Scientist: How does a small helical binder cover a site on cobalamin adenosyltransferase where phenylalanines, leucines and prolines lie among polar side chains and exposed backbone?

The target is: MASFTKHSIDAQTAQNAITAAAAKAKQLGHNMSIAICDEGGISKATLRMDGAAEATMNIAQDKANTCASFGQPTHALWDFIKNDPPLLHGFPACPRVIVFGGGYPIMEDGNLIGAIGVSGGHYSDDMEVARAGLAAIGAPVG

The starting binder is: SLEEVLDEAIERARHWNVSGEFESRLKELAKEFARNGEPSEEDVAAFARAIRRLVEEYGRRTAVAAKAVFFAFAKYYKENRQ

Predicted structure:
Amino acid sequence: MASFTKHSIDAQTAQNAITAAAAKAKQLGHNMSIAICDEGGISKATLRMDGAAEATMNIAQDKANTCASFGQPTHALWDFIKNDPPLLHGFPACPRVIVFGGGYPIMEDGNLIGAIGVSGGHYSDDMEVARAGLAAIGAPVG
Amino acid sequence: SLEEVLDEAIERARHWNVSGEFESRLKELAKEFARNGEPSEEDVAAFARAIRRLVEEYGRRTAVAAKAVFFAFAKYYKENRQ
């Protein structure tokens, strides 16, 4: 018999992060999409705010998936690749990769338990909204 | 070595809920690209395309595992290029 324990964000925590992120988006005057996935990149909870374009939900989900995949914020991946042309072209060739701001891994005690992605404004506003979600659940804000 | 780095990345991602066939294909891909020891600039794009093709064949649920392995490759390339 083979099994193991893994750490995964629970539904209530995902919901709490979304609620706080949405409040921050409203504060900034944006209608955004917010996506939470688990540590395996599987969708856990989503919110498309009224008025947010349909495409923003797909982008938010891809930002979250990217972070679950690489364990890095999406803007940090940009910093990793921006001066390296083979990497700059290689990363976007991978499926569902987003390398501009608005995605963060959700970490607890050194474990990746999920990820958050936000889309609908400029990258800096998307990042602010995502960080508000992380702060509300007590996760490290990168 | 590149082969060792990629093997470790595949083992770390063993709980992907992916088929043993997908894992075998990923290991074969890793061996193919580790063959010469040092990856070229062309290998980065080729590995990324191969990863995309595997994910298209085995489904979106394999994307996280495949990309984690690609990230290990990209880190090795960046650390060892001259």
């Amino acid at each position: 018999m083979a099994s193991f324990t893994k750490h995964s964000i629970d539904a209530q925590t995902a919901q709490n992060a979304i609620t706080a992120a949405a409040a921050k988006a409203k504060q900034l005057g944006h209608n955004m999409s917010i996506a939470i996935c688990d540590e395996g990149g599987i969708s856990k909870a989503t919110l498309r705010m009224d008025g947010a374009a349909e495409a923003t939900m797909n982008i938010a989900q891809d930002k979250a998936n990217t972070c679950a995949s690489f364990g890095q914020p999406t803007h940090a991946l940009w910093d990793f690749i921006k001066n390296d042309p083979p990497l700059l072209h290689g990363f976007p060739a991978c499926p569902r990769v987003i390398v501009f701001g608005g995605g963060y891994p959700i970490m607890e005690d050194g474990n990746l338990i999920g990820a958050i992605g936000v889309s609908g404004g400029h990258y800096s506003d998307d990042m602010e909204v995502a960080r508000a979600g992380l702060a509300a659940i007590g996760a490290p804000v990168g | 070595s590149l082969e060792e780095v990629l093997d470790e990345a595949i083992e770390r991602a063993r709980h992907w809920n992916v088929s043993g066939e997908f894992e075998s294909r990923l290991k074969e891909l890793a061996k193919e690209f580790a063959r010469n020891g040092e990856p070229s600039e062309e290998d980065v794009a080729a590995f990324a395309r191969a990863i995309r093709r595997l994910v298209e064949e085995y489904g979106r649920r394999t994307a996280v595992a495949a990309k984690a392995v690609f990230f290990a490759f990209a880190k090795y390339y960046k650390e060892n290029r001259q």

Colleague: It has to combine nonpolar packing with hydrogen bonding. Every structure and effect on binding here is computed from a predicted interface, not measured.

Scientist: What about R60D with V64Q, in the binder's fourth helix?

Colleague: Arg60 sits near the target's like-charged Arg96, and Val64 rests against target Gly40 and Ser69. The pair gives a predicted loss, with no reliable pose. Any relief of repulsion may be outweighed by making position 64 polar.

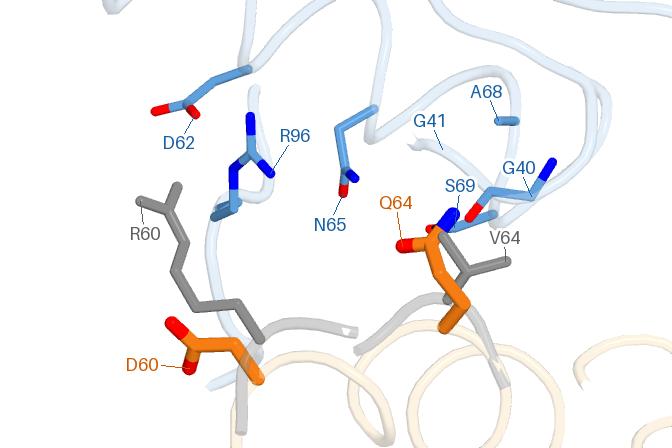
R60D and V64Q near target Gly40, Ser69 and Arg96, with old side chains gray, new ones orange and target residues blue. Each close-up shows one of several predicted models, with close polar atoms joined by dashes; a bond that most other predictions lack is treated as absent in the text.

Scientist: And G37D with A74V?

Colleague: Gly37, in a loop, has no steady contact, while Ala74 meets target Phe91. The predicted loss is large, and the binder's placement is uncertain. Valine may crowd the ring, or the loop may need glycine's flexibility.

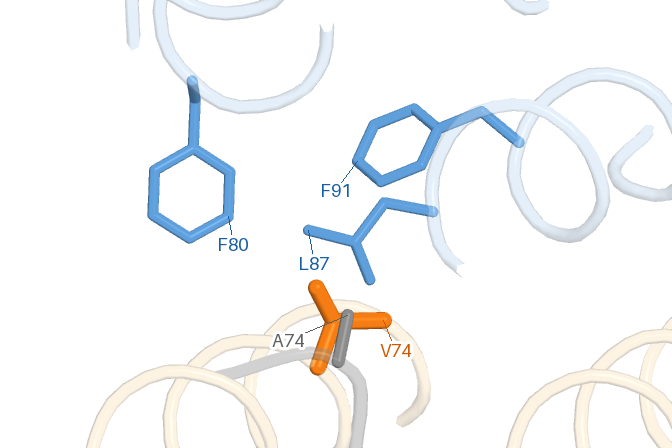
A74V beside target Phe80, Leu87 and Phe91.

Scientist: What do F71I and K78F do?

Colleague: Binder Phe71 nestles among target Phe70, Gln72, Leu77, Phe80 and Phe91. Lys78 lies against target Phe80 and Leu87, hydrogen-bonding to the former's backbone. A large predicted loss follows, without a dependable pose. Isoleucine probably fills the cluster poorly, and a phenylalanine side chain cannot donate that bond.

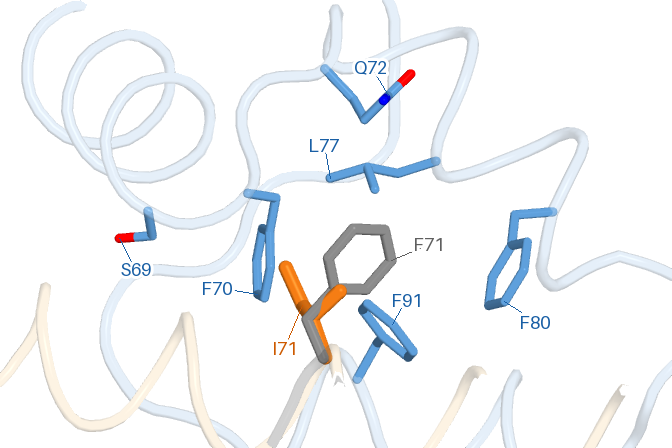
F71I overlaid on the earlier pose, among target Phe70, Phe80 and Phe91.

Scientist: How about V55L with K78M?

Colleague: Val55, in the third helix, touches target Pro95, and Lys78 makes that backbone bond. This is a large predicted loss, with no settled pose. Methionine lacks the donor and leucine adds bulk, so either could be responsible.

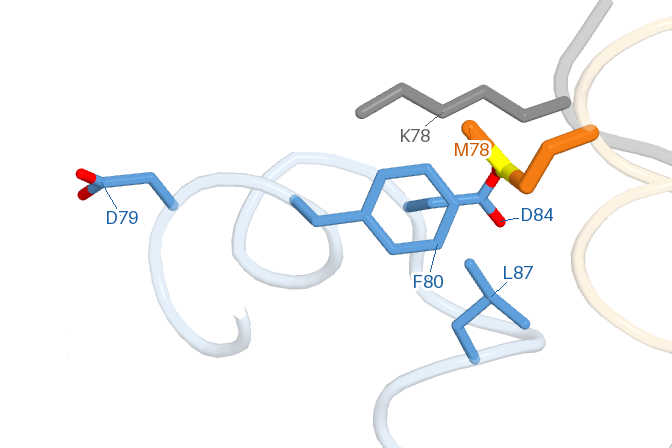
K78M near target Phe80, Asp84 and Leu87.

Scientist: And A68K alone?

Colleague: Binder Ala68 only grazes target Ser69. The edit brings a predicted gain and becomes the running best. Lys68 hydrogen-bonds to the backbone of target Ala68 and Ser69, apparently reaching carbonyls that alanine cannot use. Binder Trp16 also picks up target Glu39.

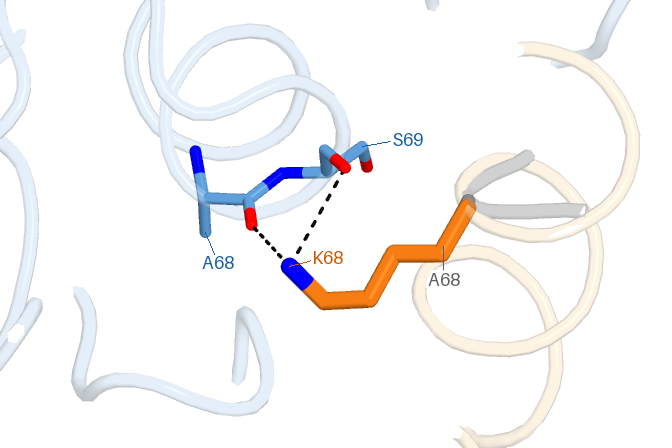
A68K beside target Ala68 and Ser69.

Scientist: With Lys68 in place, what about R14M and V64Y?

Colleague: Arg14, in the first helix, brushes target Phe4, and Val64 contacts target Gly40, Ala68 and Ser69. The design shows a large predicted loss and cannot be placed confidently. Position 64 may have too little room for a ring, though its effect is not isolated.

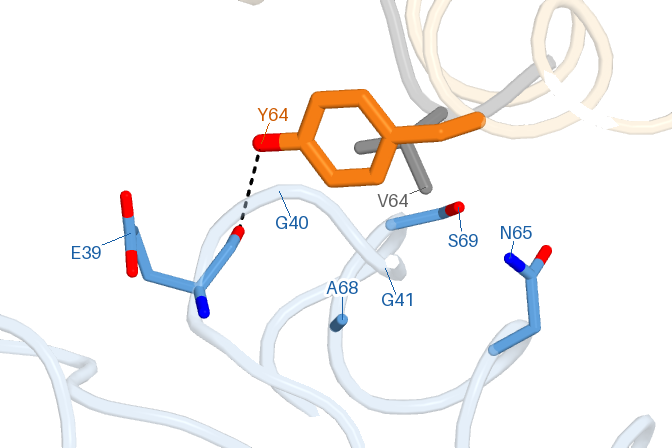
V64Y near target Gly40, Ala68 and Ser69.

Scientist: What happens with H15M and F71I?

Colleague: His15 leans on target Phe4, and Phe71 occupies the target's aromatic cluster. The result is a large predicted loss with no trustworthy pose. Two losses now share F71I, suggesting that short, branched isoleucine fits badly, although both include another edit.

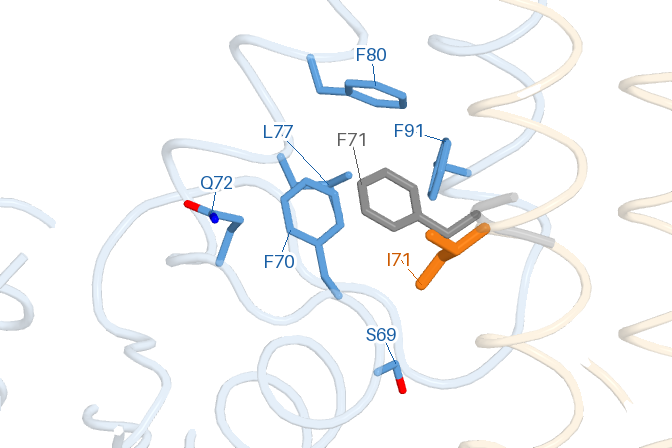
F71I among target Phe70, Leu77, Phe80 and Phe91.

Scientist: And H15R with K67Y?

Colleague: His15 touches target Phe4, while Lys67 hydrogen-bonds to target Asn65, Ser69 and the Pro95 backbone. Together the edits cause a large predicted loss. Arg15 keeps its partner and adds a backbone bond to target Lys6. Tyr67 retains only the Pro95 bond of the three, and some third-helix contacts disappear. Packing by the ring probably cannot replace lysine's polar network.

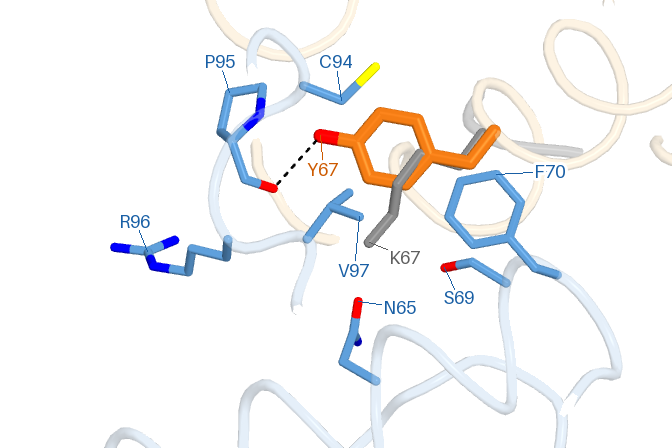
K67Y near target Asn65, Ser69 and Pro95.

Scientist: What about V44P with A63S?

Colleague: Val44, in the third helix, sits on target Pro86 and Leu87, and Ala63 skims target Ser69 and Pro95. A predicted gain makes this the running best. The binder shifts, with Pro44 against target Pro86 and His89, and Ser63 lacking a steady partner. Binder Pro39 reaches target Leu87, and Arg14 replaces His15 on target Phe4. Proline's rigidity may help seat the helix, but neither edit can take sole credit.

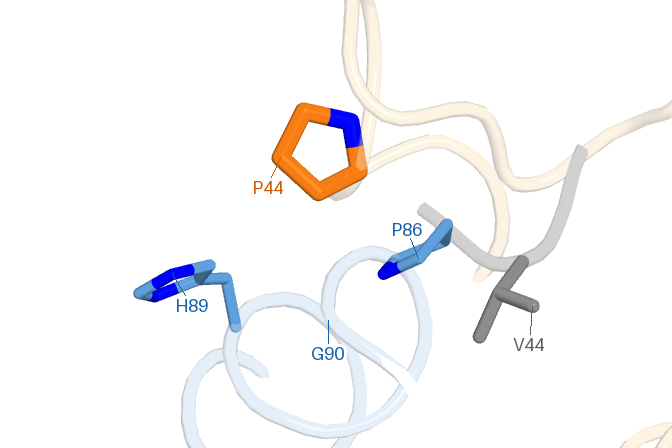
V44P near target Pro86, His89 and Gly90, with the old binder overlaid on the new pose.

Scientist: From there, R12W and H15L?

Colleague: Arg12 has a backbone hydrogen bond with target Lys6, and His15 now bonds to target Glu39. The predicted loss is large, leaving the pose unresolved. Leucine cannot hydrogen-bond to that carboxylate, which may contribute.

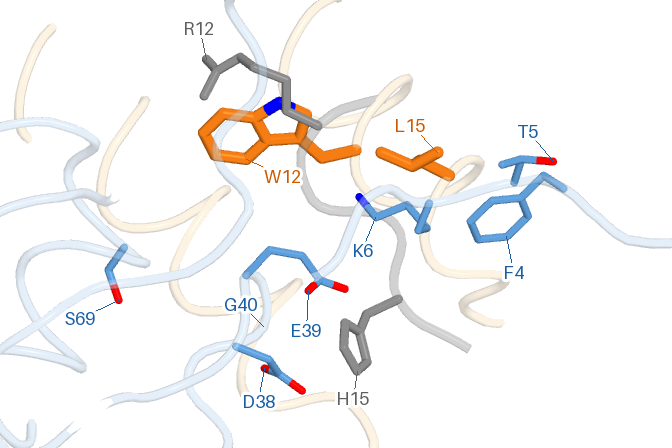
R12W and H15L overlaid on the earlier pose, near target Lys6 and Glu39.

Scientist: What does F71M do?

Colleague: Phe71 here contacts target Ser69, Phe70 and Phe91. Predicted binding is essentially unchanged, so the running best keeps phenylalanine. In a shifted pose, Met71 touches target Phe70, Phe80 and Phe91. Flexible methionine may adapt to the cluster in a way isoleucine cannot.

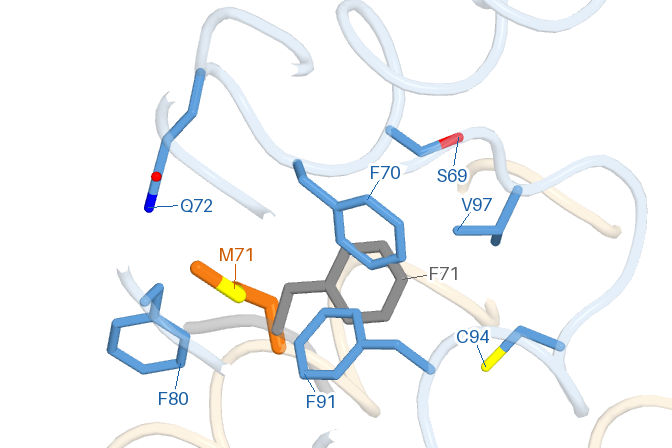
F71M among target Phe70, Phe80 and Phe91.

Scientist: And R12L with A74R?

Colleague: Arg12 bonds to target Lys6, and Ala74 is tucked against target Phe80, Leu87 and Phe91. There is a large predicted loss, with no clear placement. As with valine, crowding at 74 is plausible, and arginine also brings charge into a greasy spot.

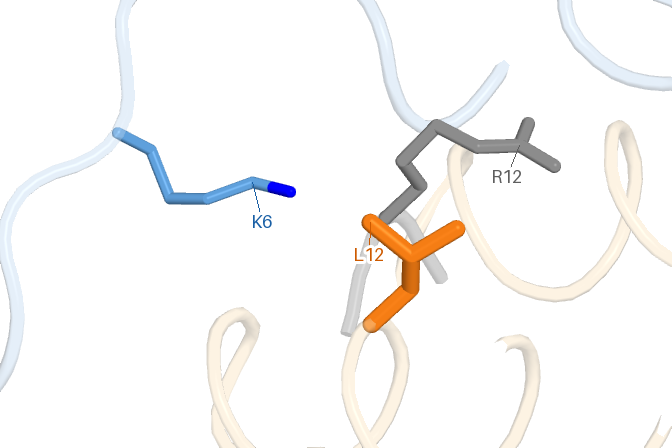
R12L overlaid on the earlier pose, beside target Lys6.

Scientist: How do H15R and K67Y fare on this running best?

Colleague: His15 bonds to target Glu39, and Lys67 to target Asn65 and the Pro95 backbone. Again the predicted loss is large. The binder moves, Arg15 merely brushes target Phe4, and Tyr67 keeps the Pro95 bond but loses Asn65. The missing hydrogen bonds are a likely cause.

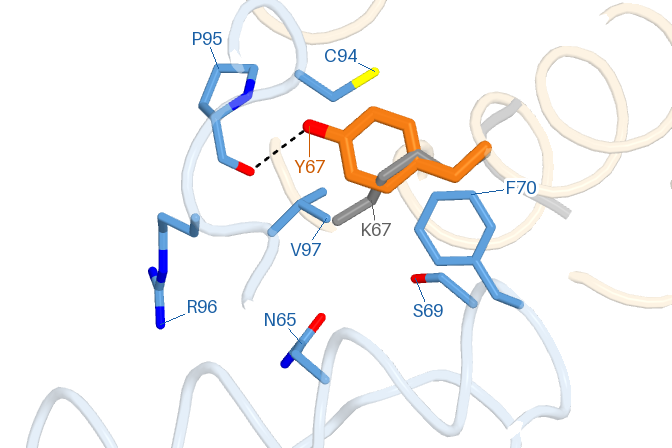
K67Y beside target Asn65, Cys94, Pro95 and Val97.

Scientist: What about V64I with K78R?

Colleague: Val64 meets target Gly40 and Ser69, and Lys78 holds target Phe80. The pair produces a large predicted loss. Both new residues keep those contacts, so the local picture does not explain it. Elsewhere, binder Arg14 loses target Phe4 and Lys6, and Lys68 loses a bond to the target's Glu39 backbone.

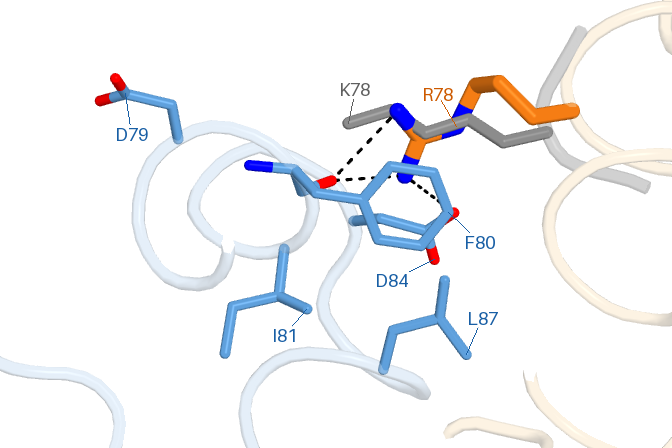
K78R near target Phe80 and Asp84.

Scientist: And K67R alone?

Colleague: Lys67 bridges target Asn65 and the Pro95 backbone while touching Ser69. Arginine gives a large predicted loss and no credible pose. Positive charge alone seems insufficient, perhaps because only lysine's compact tip fits.

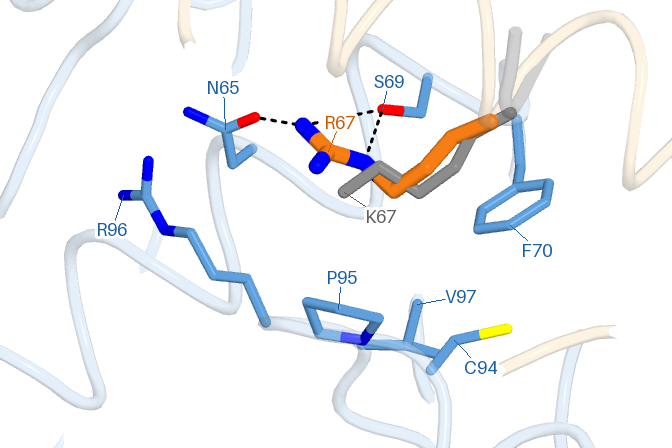
K67R near target Asn65, Ser69 and Pro95.

Scientist: What does F47M change?

Colleague: Phe47, in the third helix, lies against target Phe91. This edit is a predicted loss. Met47 has no steady target contact, suggesting that the ring helps cover this hydrophobic patch.

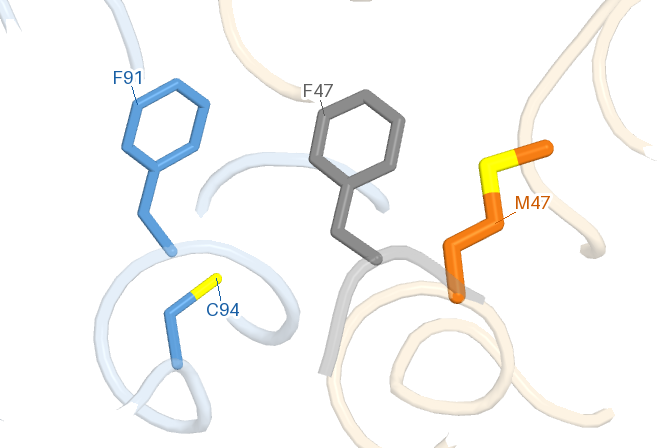
F47M beside target Phe91 and Cys94.

Scientist: And A45I with F70Y?

Colleague: Neither binder Ala45 nor binder Phe70 steadily touches the target in the running best. The design earns a predicted gain, and both edits carry forward. The pose shifts, placing Ile45 on target His89 and Tyr70 on target Gly90, Phe91 and Cys94. Binder His15 and Trp16 regain target Phe4 and Glu39. Broader packing probably helps, though the edits are not separated.

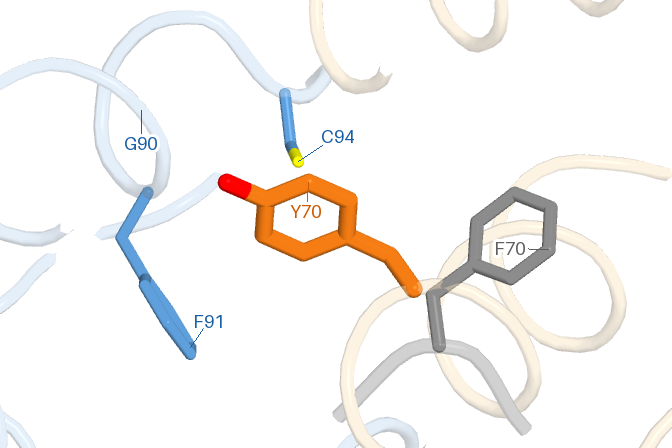
F70Y beside target Gly90, Phe91 and Cys94.

Scientist: What about P44I with Y70V?

Colleague: Pro44 rests on target Pro86 and Leu87, and Tyr70 covers target Gly90, Phe91 and Cys94. A large predicted loss results, with the pose in doubt. Valine is probably too small to replace the ring, and removing proline may also matter.

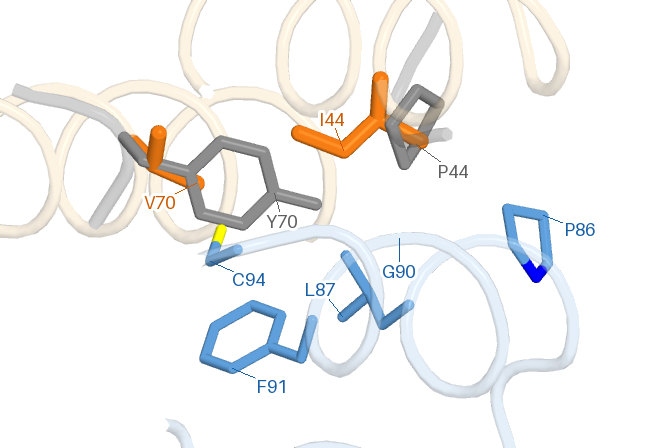
P44I and Y70V near target Pro86, Leu87, Gly90 and Phe91.

Scientist: Which design comes out best overall?

Colleague: The one carrying V44P, A45I, A63S, A68K and F70Y, a large predicted gain over the start with a confidently modelled interface.

Its sequence is: SLEEVLDEAIERARHWNVSGEFESRLKELAKEFARNGEPSEEDPIAFARAIRRLVEEYGRRTSVAAKKVYFAFAKYYKENRQ

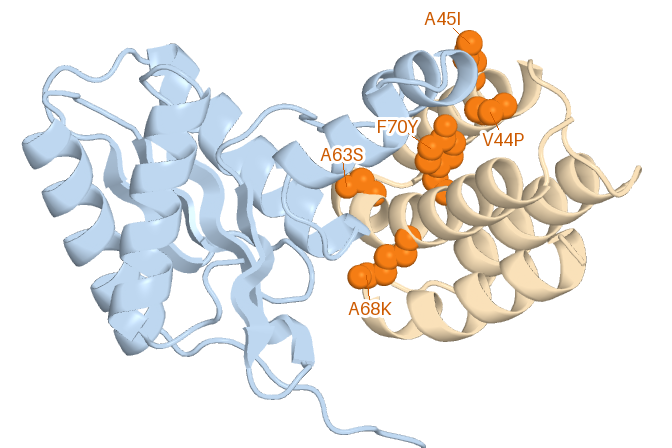
The whole final complex, with the target pale blue, the binder pale orange and side chains that differ from the start as orange spheres.

Scientist: So what does this target want from a binder?

Colleague: The predictions favor a fourth helix that sets lysines around a nonpolar centre. Binder Lys67 bonds to target Asn65, Ser69 and Pro95, while Lys68 and Lys78 reach backbone at target Ala68 and Phe80. Between them, the binder does best with tyrosine at 70, phenylalanine or methionine at 71, and alanine at 74. On its third helix, they favor Pro44 and Ile45 facing target Pro86 through His89, and keeping Phe47.

The clearest thing to avoid is replacing Lys67, even with arginine. Larger residues at 64 or 74, isoleucine at 71, valine at 70 and replacements for Lys78 also look unfavorable, though that evidence comes only from paired edits.